Biochemist: This site on the NlpC/P60 domain-containing protein from Acinetobacter puts greasy, aromatic and charged side chains close together. How does a binder cover the first two without stranding the charges?

The target sequence is: MSEFNLQLLSLFEKHYDVQNYHCVHFVIDAAKYLFNKDYSKNFIGLTASLNDAIQTSRKTVIRNKHIKEPKNGCIVLMTSLTGSNHVGLFYGRKVLHLSETGTQYLSINCLKQFYTRFRYYEPLAHL

The starting minibinder, 82 residues long, is: MEELEDRFFDIMFRLFMEALSGSDDDDDVEEAYRDFEELISSGFPPDVVLRFMRLFSFFRRNPGLSNSEKLRRFREFLESLA

The predicted pose of the binder on its target:
């Protein structure tokens, strides 16, 4: 219990790096620590290319179910005002995600100040 | 008891993450405090709850506290539970 909880604290020490550690890597780590689930296979092409990872997750219906309302543990795809895509993890009633400014845990309503589009994906079990 | 521990840690981590993000609205805090009261009524140790609530109140009273300092103090609290 306590070692698992201390591992969670590492989420707040992560630094955004588009090549080595970006929002997709963060969601995979957060899901592992918070839900004991491996979401790595739900992001096809988890590579240095953030756009490829996000596009694949959004378009791969056999790995992720698009849902209309957020649920605990779902992937949240957020599109910024400039068209950039970001992902987070819905935990409790807010979105946990890594941005260029650090780890954030904000409600959907608060995030609407920065993002214009939200889509929710329930990760499906692996085959 | 493990269910009570898991529920406490879930509420505690959510409040801590809200404190780091500046998203700890009064409504969320009130709800968490009601959930803590329910945990205590169900048999969860009140001293653990009170120690966290004191730490969280300290974060709210000190808005200039850096996120690194909040994280350090929270780590110390978690280590004290081991």
């Amino acid at each position: 219990m306590s070692e698992f909880n201390l591992q969670l604290l590492s989420l707040f020490e992560k630094h955004y790096d588009v090549q080595n550690y970006h929002c997709v890597h963060f969601v995979i780590d957060a899901a592992k620590y918070l839900f004991n689930k491996d979401y790595s296979k739900n992001f096809i092409g988890l590579t240095a290319s953030l756009n490829d990872a996000i596009q694949t997750s959004r378009k791969t219906v056999i790995r992720n179910k698009h849902i209309k309302e957020p649920k605990n543990g779902c992937i949240v795809l957020m599109t910024s005002l400039t068209g950039s895509n970001h992902v987070g993890l819905f935990y409790g009633r807010k979105v946990l995600h890594l941005s260029e400014t650090g780890t954030q845990y904000l409600s959907i309503n608060c995030l609407k100040q920065f993002y214009t589009r939200f889509r929710y994906y329930e990760p499906l079990a692996h085959l | 008891m493990e269910e009570l521990e898991d529920r406490f840690f879930d509420i505690m981590f959510r409040l801590f993450m809200e404190a780091l993000s500046g998203s700890d609205d009064d409504d969320d805090v009130e709800e968490a405090y009601r959930d803590f009261e329910e945990l205590i009524s169900s048999g969860f140790p009140p001293d653990v709850v009170l120690r966290f609530m004191r730490l969280f109140s300290f974060f709210r009273r000190n808005p200039g506290l850096s996120n690194s300092e909040k994280l350090r103090r929270f780590r110390e609290f978690l280590e004290s539970l081991a």

Structural biologist: Every structure and outcome here is predicted, and none is measured. The binder's first and fourth helices lie against the target's helical Leu8, Leu9 and Phe12, with the first extending over strand residues Tyr91 and Tyr105. Acidic groups on its second helix face target Arg93 and Lys94.

Biochemist: Is the binder mutant D10I/L78V predicted to bind more poorly than the starting design?

Structural biologist: Yes, more poorly. In the first helix, Asp10 hydrogen-bonds to target Tyr91, which an isoleucine side chain cannot do. In the fourth, Leu78 rests on target Leu6 and Leu9, and valine has less reach. The mutant has no reliable pose, and either change could be responsible.

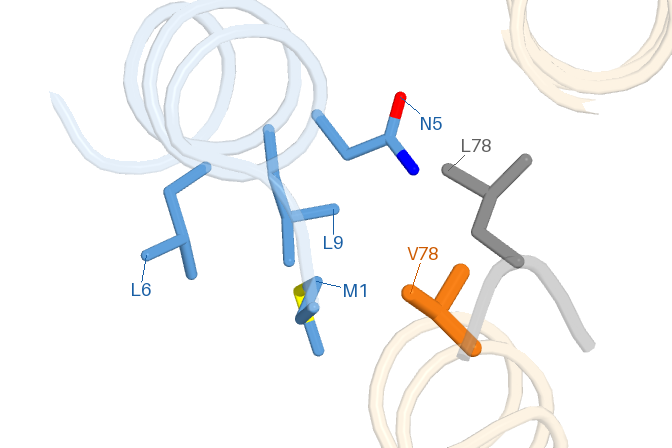
L78V near target Met1, Asn5, Leu6 and Leu9, with the old side chain gray, the new one orange and target residues blue. These views use one predicted model apiece and draw its polar contacts as dashes; a bond that most other predictions lack is treated as absent in the text.

Biochemist: With R14F, would the predicted binding be stronger or weaker?

Structural biologist: Much weaker. Arg14, in the first helix, lies against target Tyr91 and Tyr105. Phenylalanine leaves the placement uncertain, so these rings may prefer a flexible, positively charged partner to another ring.

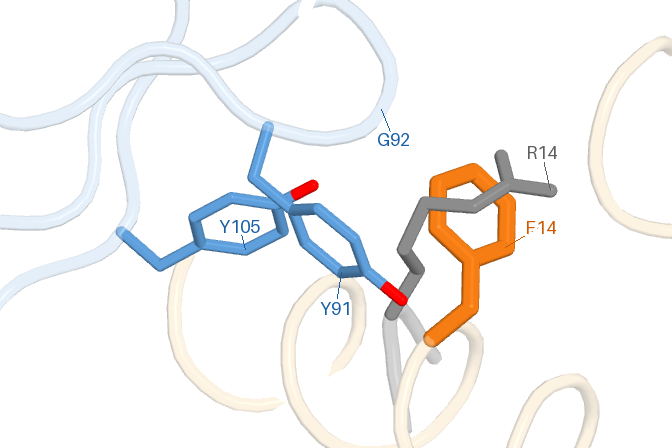
R14F beside target Tyr91, Gly92 and Tyr105.

Biochemist: Would S41R/F74I disrupt binding in the model?

Structural biologist: No, it enhances predicted binding and becomes the current lead. Position 41, in the second helix, makes no lasting target contact with either side chain. Ile74, in the fourth, touches target Leu9 as phenylalanine did, while binder Phe16 and Leu71 lose contact with target Phe12 and Glu13, respectively. These contacts don't explain the gain.

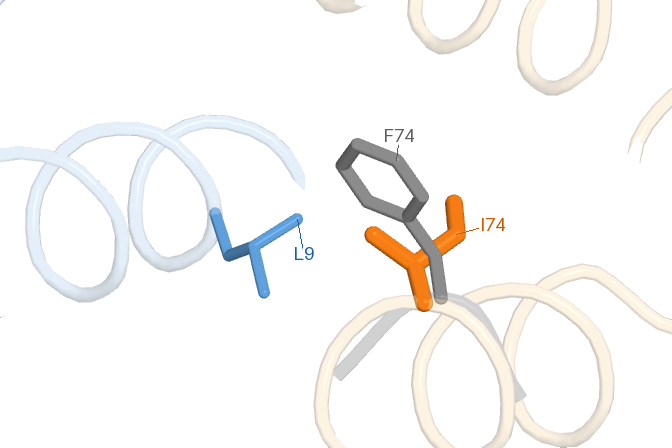
F74I next to target Leu9.

Biochemist: What is the expected effect of D28Q?

Structural biologist: It should diminish binding sharply. Asp28, in the second helix, forms salt bridges with target Arg93 and Lys94. Glutamine is polar but neutral, and the pose becomes uncertain, probably for want of that negative charge.

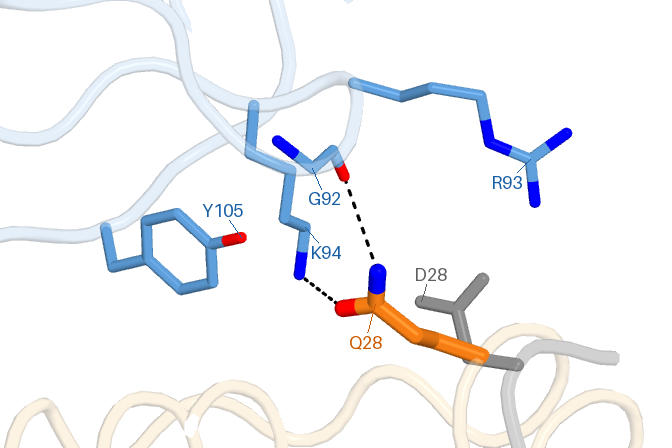
D28Q near target Arg93 and Lys94.

Biochemist: Is S23W/I74L a poorer binder than the current lead?

Structural biologist: Yes, far poorer by prediction. Ser23, in a loop, hydrogen-bonds to target Lys94 and the backbone of target Tyr105, a close polar fit that tryptophan would struggle to copy. Leucine at 74 changes the branching beside target Leu9. With no dependable pose, I can't separate the effects.

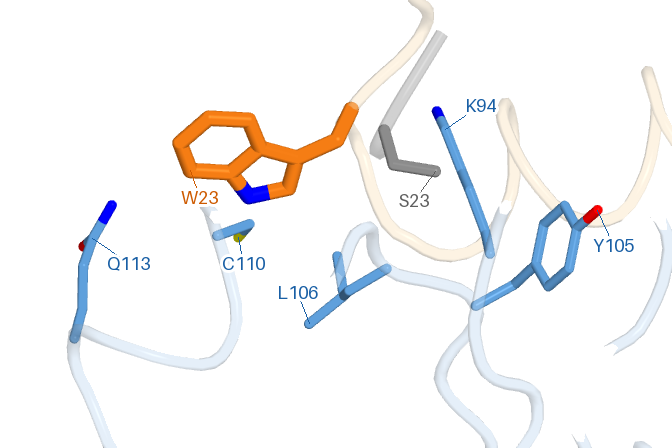
S23W near target Lys94, Tyr105 and Leu106.

Biochemist: Would you call L71F/R75E stronger or weaker?

Structural biologist: Much weaker in the model, with no convincing placement. Both sit in the fourth helix, where Leu71 touches target Phe12, and Arg75 touches target Leu6 and pairs with target Glu13. Glutamate would turn that attraction into repulsion, and phenylalanine may add crowding.

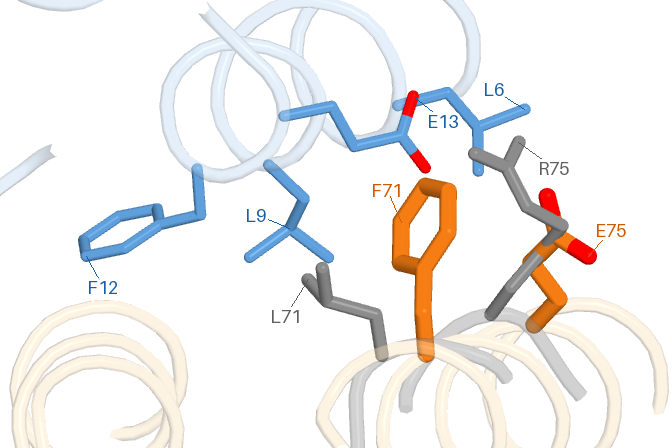
L71F/R75E facing target Leu6, Leu9, Phe12 and Glu13.

Biochemist: Would F13Y/L78E disrupt binding?

Structural biologist: Yes, severely, according to the prediction. Phe13, in the first helix, sits against target Asn5 and Leu8, and Leu78 against target Leu9. No trustworthy pose emerges. Both mutations bring polar groups to largely greasy contacts, where shedding water is probably costly.

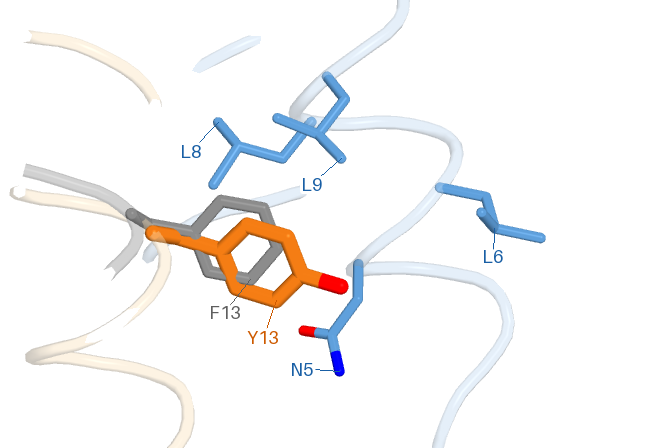
F13Y near target Asn5, Leu8 and Leu9.

Biochemist: What should we expect from F13V?

Structural biologist: Essentially no effect on predicted binding. Valine keeps the contact with target Leu8 and gives up target Asn5, so the ring seems dispensable here. The current lead stays.

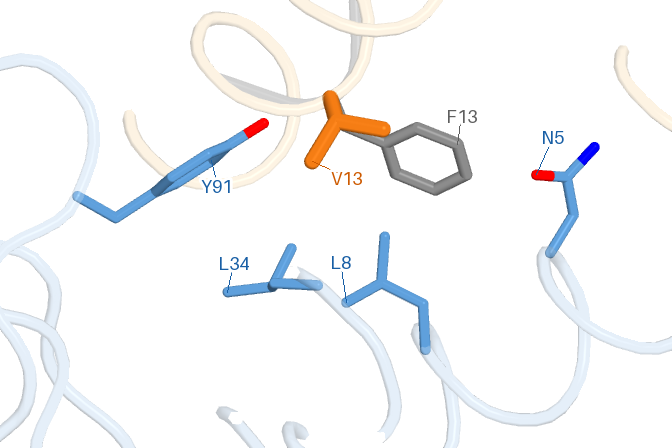
F13V near target Asn5 and Leu8.

Biochemist: Is E5Q/D28N predicted to be a poorer binder?

Structural biologist: Yes, far poorer, and its position on the target is unresolved. Glu5, in the first helix, has no stable target contact to lose. Asparagine keeps the size of Asp28 without its charge for target Arg93 and Lys94. That echoes D28Q, though E5Q may contribute.

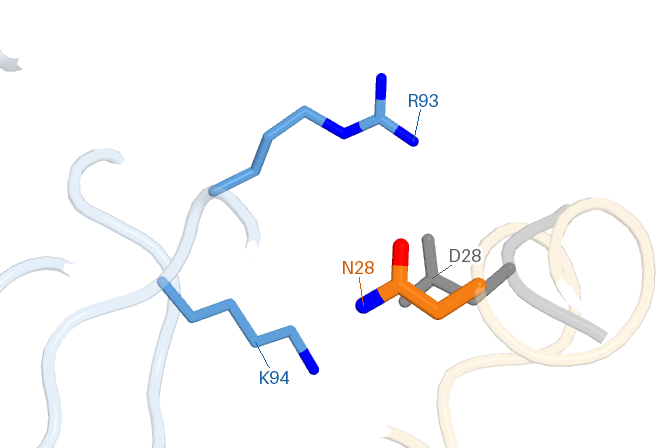
D28N facing target Arg93 and Lys94.

Biochemist: Does F13A/E18I come out stronger or weaker?

Structural biologist: Weaker, as modelled. Ala13 only grazes target Phe4, Leu8 and Tyr91. In the first helix, Ile18 keeps glutamate's contact with target Tyr105 but loses the salt bridge to target Lys94. Binder Ser21 and Ser23 also lose hydrogen bonds to target Tyr105 and Lys94, respectively, so both packing and polar pairing appear to suffer.

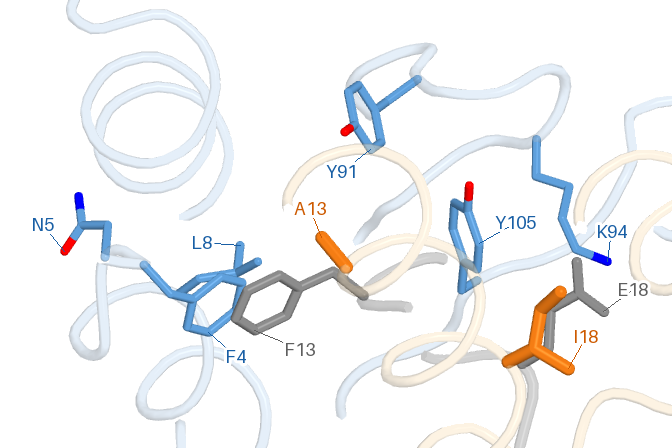
F13A/E18I near target Phe4, Leu8, Tyr91, Lys94 and Tyr105.

Biochemist: Would M17F disrupt binding?

Structural biologist: No, it greatly enhances predicted binding and becomes the current lead. Met17, in the first helix, nestles among target Phe12, Tyr91, Leu96 and Tyr105. Phenylalanine keeps them all and reaches target Leu8, while the backbone of binder Asp10 gains a hydrogen bond to target Tyr91. A broad, rigid ring probably fills this aromatic-lined hollow better than a flexible chain.

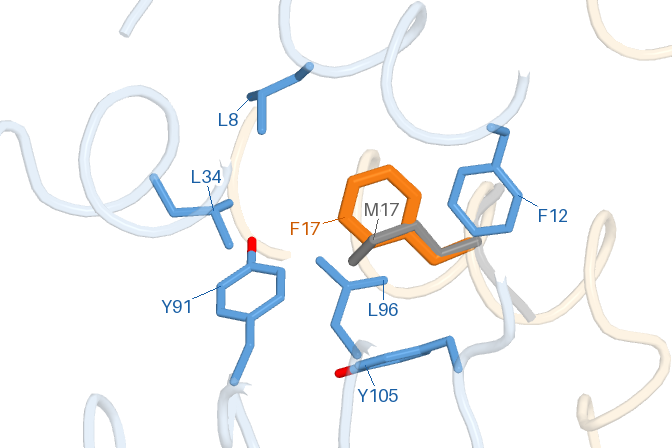
M17F among target Leu8, Phe12, Tyr91, Leu96 and Tyr105.

Biochemist: What is the expected effect of L20Y/E31A?

Structural biologist: Diminished binding is expected. Tyr20, in the first helix, keeps leucine's contact with target Phe12 and adds a hydrogen bond to its backbone. Ala31, in the second, loses the salt bridge to target Arg93. Binder Phe16 and Phe17 gain contacts, but Leu71 and Ile74 leave target Leu9. The losses apparently outweigh the gains.

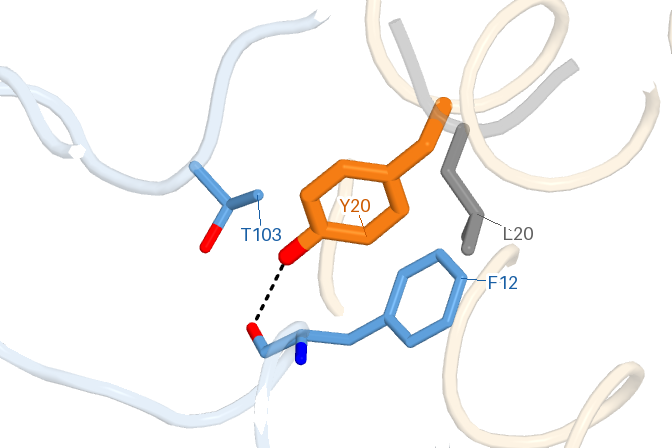
L20Y beside target Phe12 and Thr103.

Biochemist: Is F13Y/F17M a poorer binder than the current lead?

Structural biologist: Yes, far poorer in the model. Tyr13 still touches target Leu8 and hydrogen-bonds to the backbone of target Asn5, but Met17 no longer reaches target Leu8. Binder Asp10 loses its backbone bond to target Tyr91, and Glu18 its salt bridge to target Lys94. Undoing M17F could account for this, so the cost of tyrosine remains unclear.

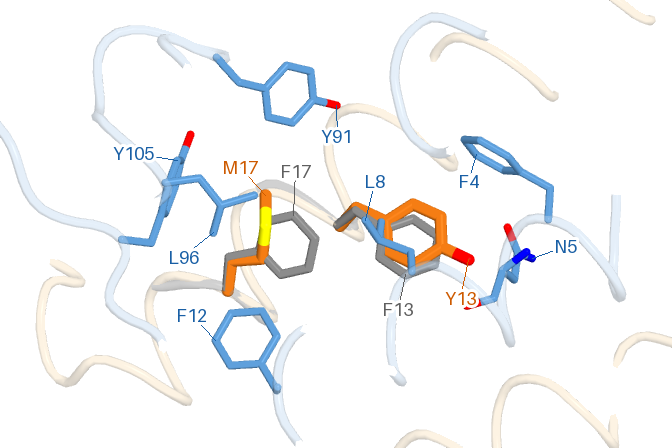
F13Y/F17M near target Asn5, Leu8, Phe12, Tyr91 and Tyr105.

Biochemist: Would S21T/E31K be stronger or weaker?

Structural biologist: Weaker, by prediction. Ser21, in the first helix, hydrogen-bonds to the backbone of target Tyr105. Threonine touches target Phe12, Gln104 and Tyr105 but loses that bond. Lys31 puts a positive charge near target Arg93, replacing a salt bridge, and binder Arg75 parts from target Glu13. Extra packing seems not to repay these polar losses.

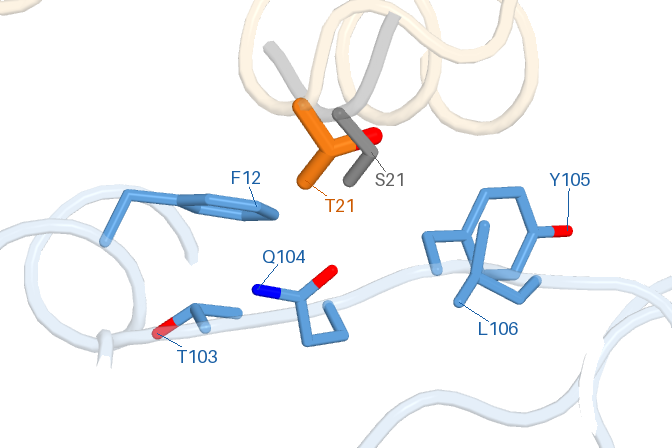
S21T near target Phe12, Gln104 and Tyr105.

Biochemist: Would A82Q disrupt binding?

Structural biologist: No, predicted binding looks undisturbed. Neither side chain at the binder's C-terminus holds on to the target. Binder Phe9 slips off target Asn5 without apparent cost, and the current lead stays.

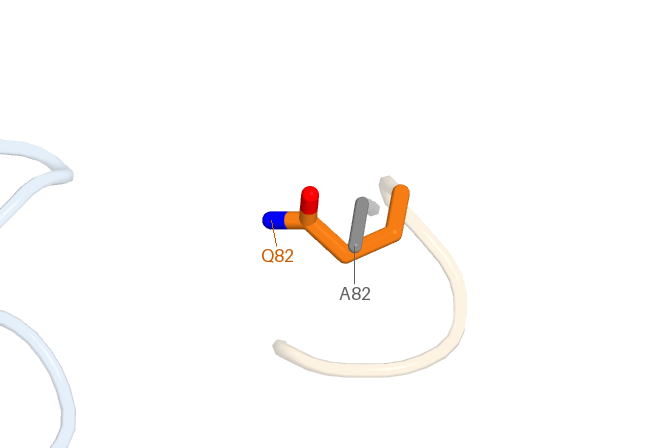
A82Q, with no target residue close enough to draw.

Biochemist: What effect should E18Y/I74V have?

Structural biologist: It is expected to diminish binding greatly. Tyrosine replaces the salt bridge to target Lys94 with a bulky neutral ring, and valine offers target Leu9 less surface than isoleucine. Either could matter, as the pose is too uncertain to read.

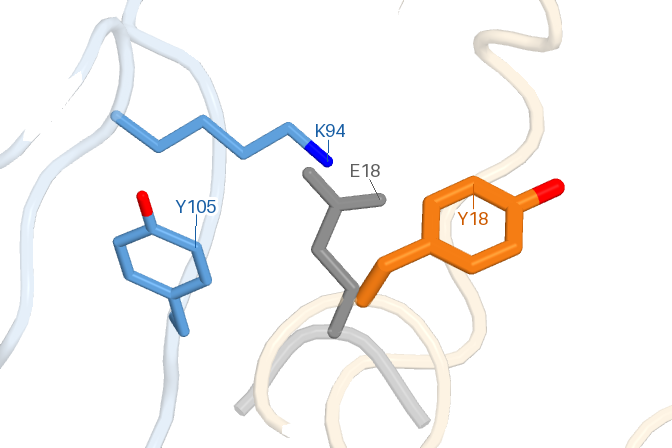
E18Y beside target Lys94 and Tyr105.

Biochemist: Is S23W/L71V predicted to be a poorer binder?

Structural biologist: Yes, by a wide margin. Trp23 trades the hydrogen bonds to target Lys94 and Tyr105 for packing on target Leu106 and Cys110. Val71 touches target Glu13 instead of Leu9 and Phe12, and binder Glu18 stops packing against target Lys94. Both mutations appear to give up well-matched partners.

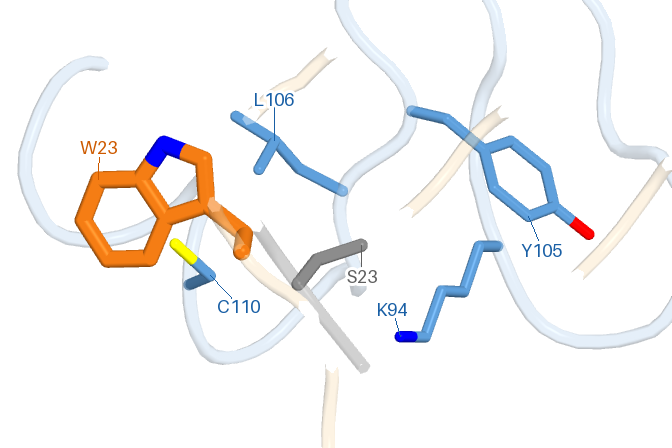
S23W near target Lys94, Tyr105, Leu106 and Cys110.

Biochemist: Would you call L20I/S23G stronger or weaker?

Structural biologist: Much weaker, as computed. Ile20 still touches target Phe12, now joined by binder Phe16. Gly23 loses serine's hydrogen bonds and holds no target contact, and Glu18 again loses its packing on target Lys94. Since both bulky and minimal replacements accompany large losses, I suspect the serine itself matters, though neither comes alone.

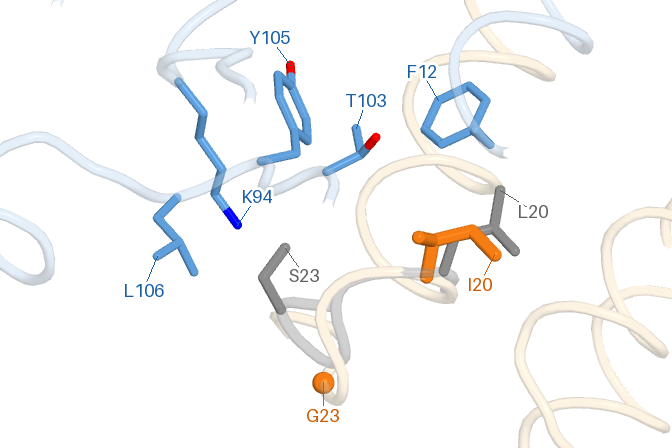
L20I/S23G near target Phe12, Lys94 and Tyr105.

Biochemist: Would E18S/D28E disrupt binding?

Structural biologist: No, it enhances predicted binding and becomes the current lead. Ser18 hydrogen-bonds to target Lys94, replacing glutamate's salt bridge and its packing on that lysine and target Tyr105. Glu28 keeps a salt bridge to target Lys94 but not Arg93, which binder Glu31 still engages. Position 18 thus seems not to need a charge while 28 supplies one, but the contacts don't explain the gain or say which mutation earns it.

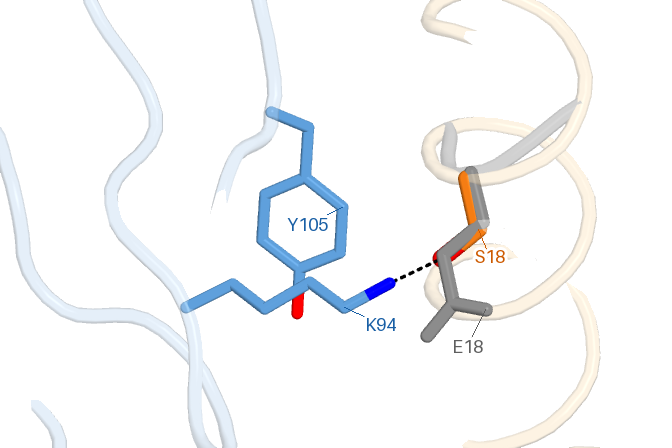
E18S beside target Lys94 and Tyr105.

Biochemist: Which design is best overall?

Structural biologist: That one, carrying M17F, E18S, D28E, S41R and F74I. It has a confidently modelled interface and is predicted to bind far better than the starting design.

Its sequence is: MEELEDRFFDIMFRLFFSALSGSDDDDEVEEAYRDFEELIRSGFPPDVVLRFMRLFSFFRRNPGLSNSEKLRRIREFLESLA

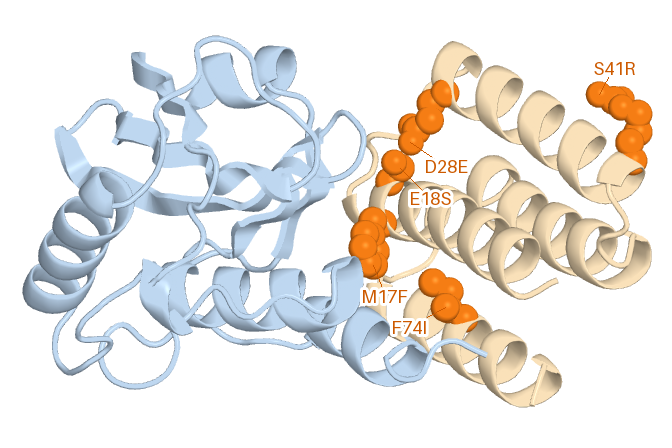
The final complex, with the target pale blue, the binder pale orange and side chains that differ from the start as orange spheres.

Biochemist: So what does this target want from a binder?

Structural biologist: The predictions favor a hydrophobic center, above all phenylalanine at binder position 17, among target Leu8, Phe12, Tyr91, Leu96 and Tyr105. Around it, binder Leu20, Leu71 and Ile74 cover target Phe12 and Leu9, and Leu78 meets target Asn5. Position 13 accepts phenylalanine or, in the Met17 background, valine. Binder Arg14 and Asp10 suit target Tyr91.

At the polar edge, they favor serines at binder positions 21 and 23 for the backbone of target Tyr105, and a hydrogen-bonding partner at 18 for target Lys94. Acids at 28 and 31 match target Lys94 and Arg93, and Arg75 matches target Glu13.

They disfavor phenylalanine at 14, neutral amides at 28, like charges facing each other, and trading those serines' hydrogen bonds for bulk. Most of these warnings come from paired mutations, so the clearest single lessons are to keep Arg14, keep position 28 acidic and put phenylalanine at 17.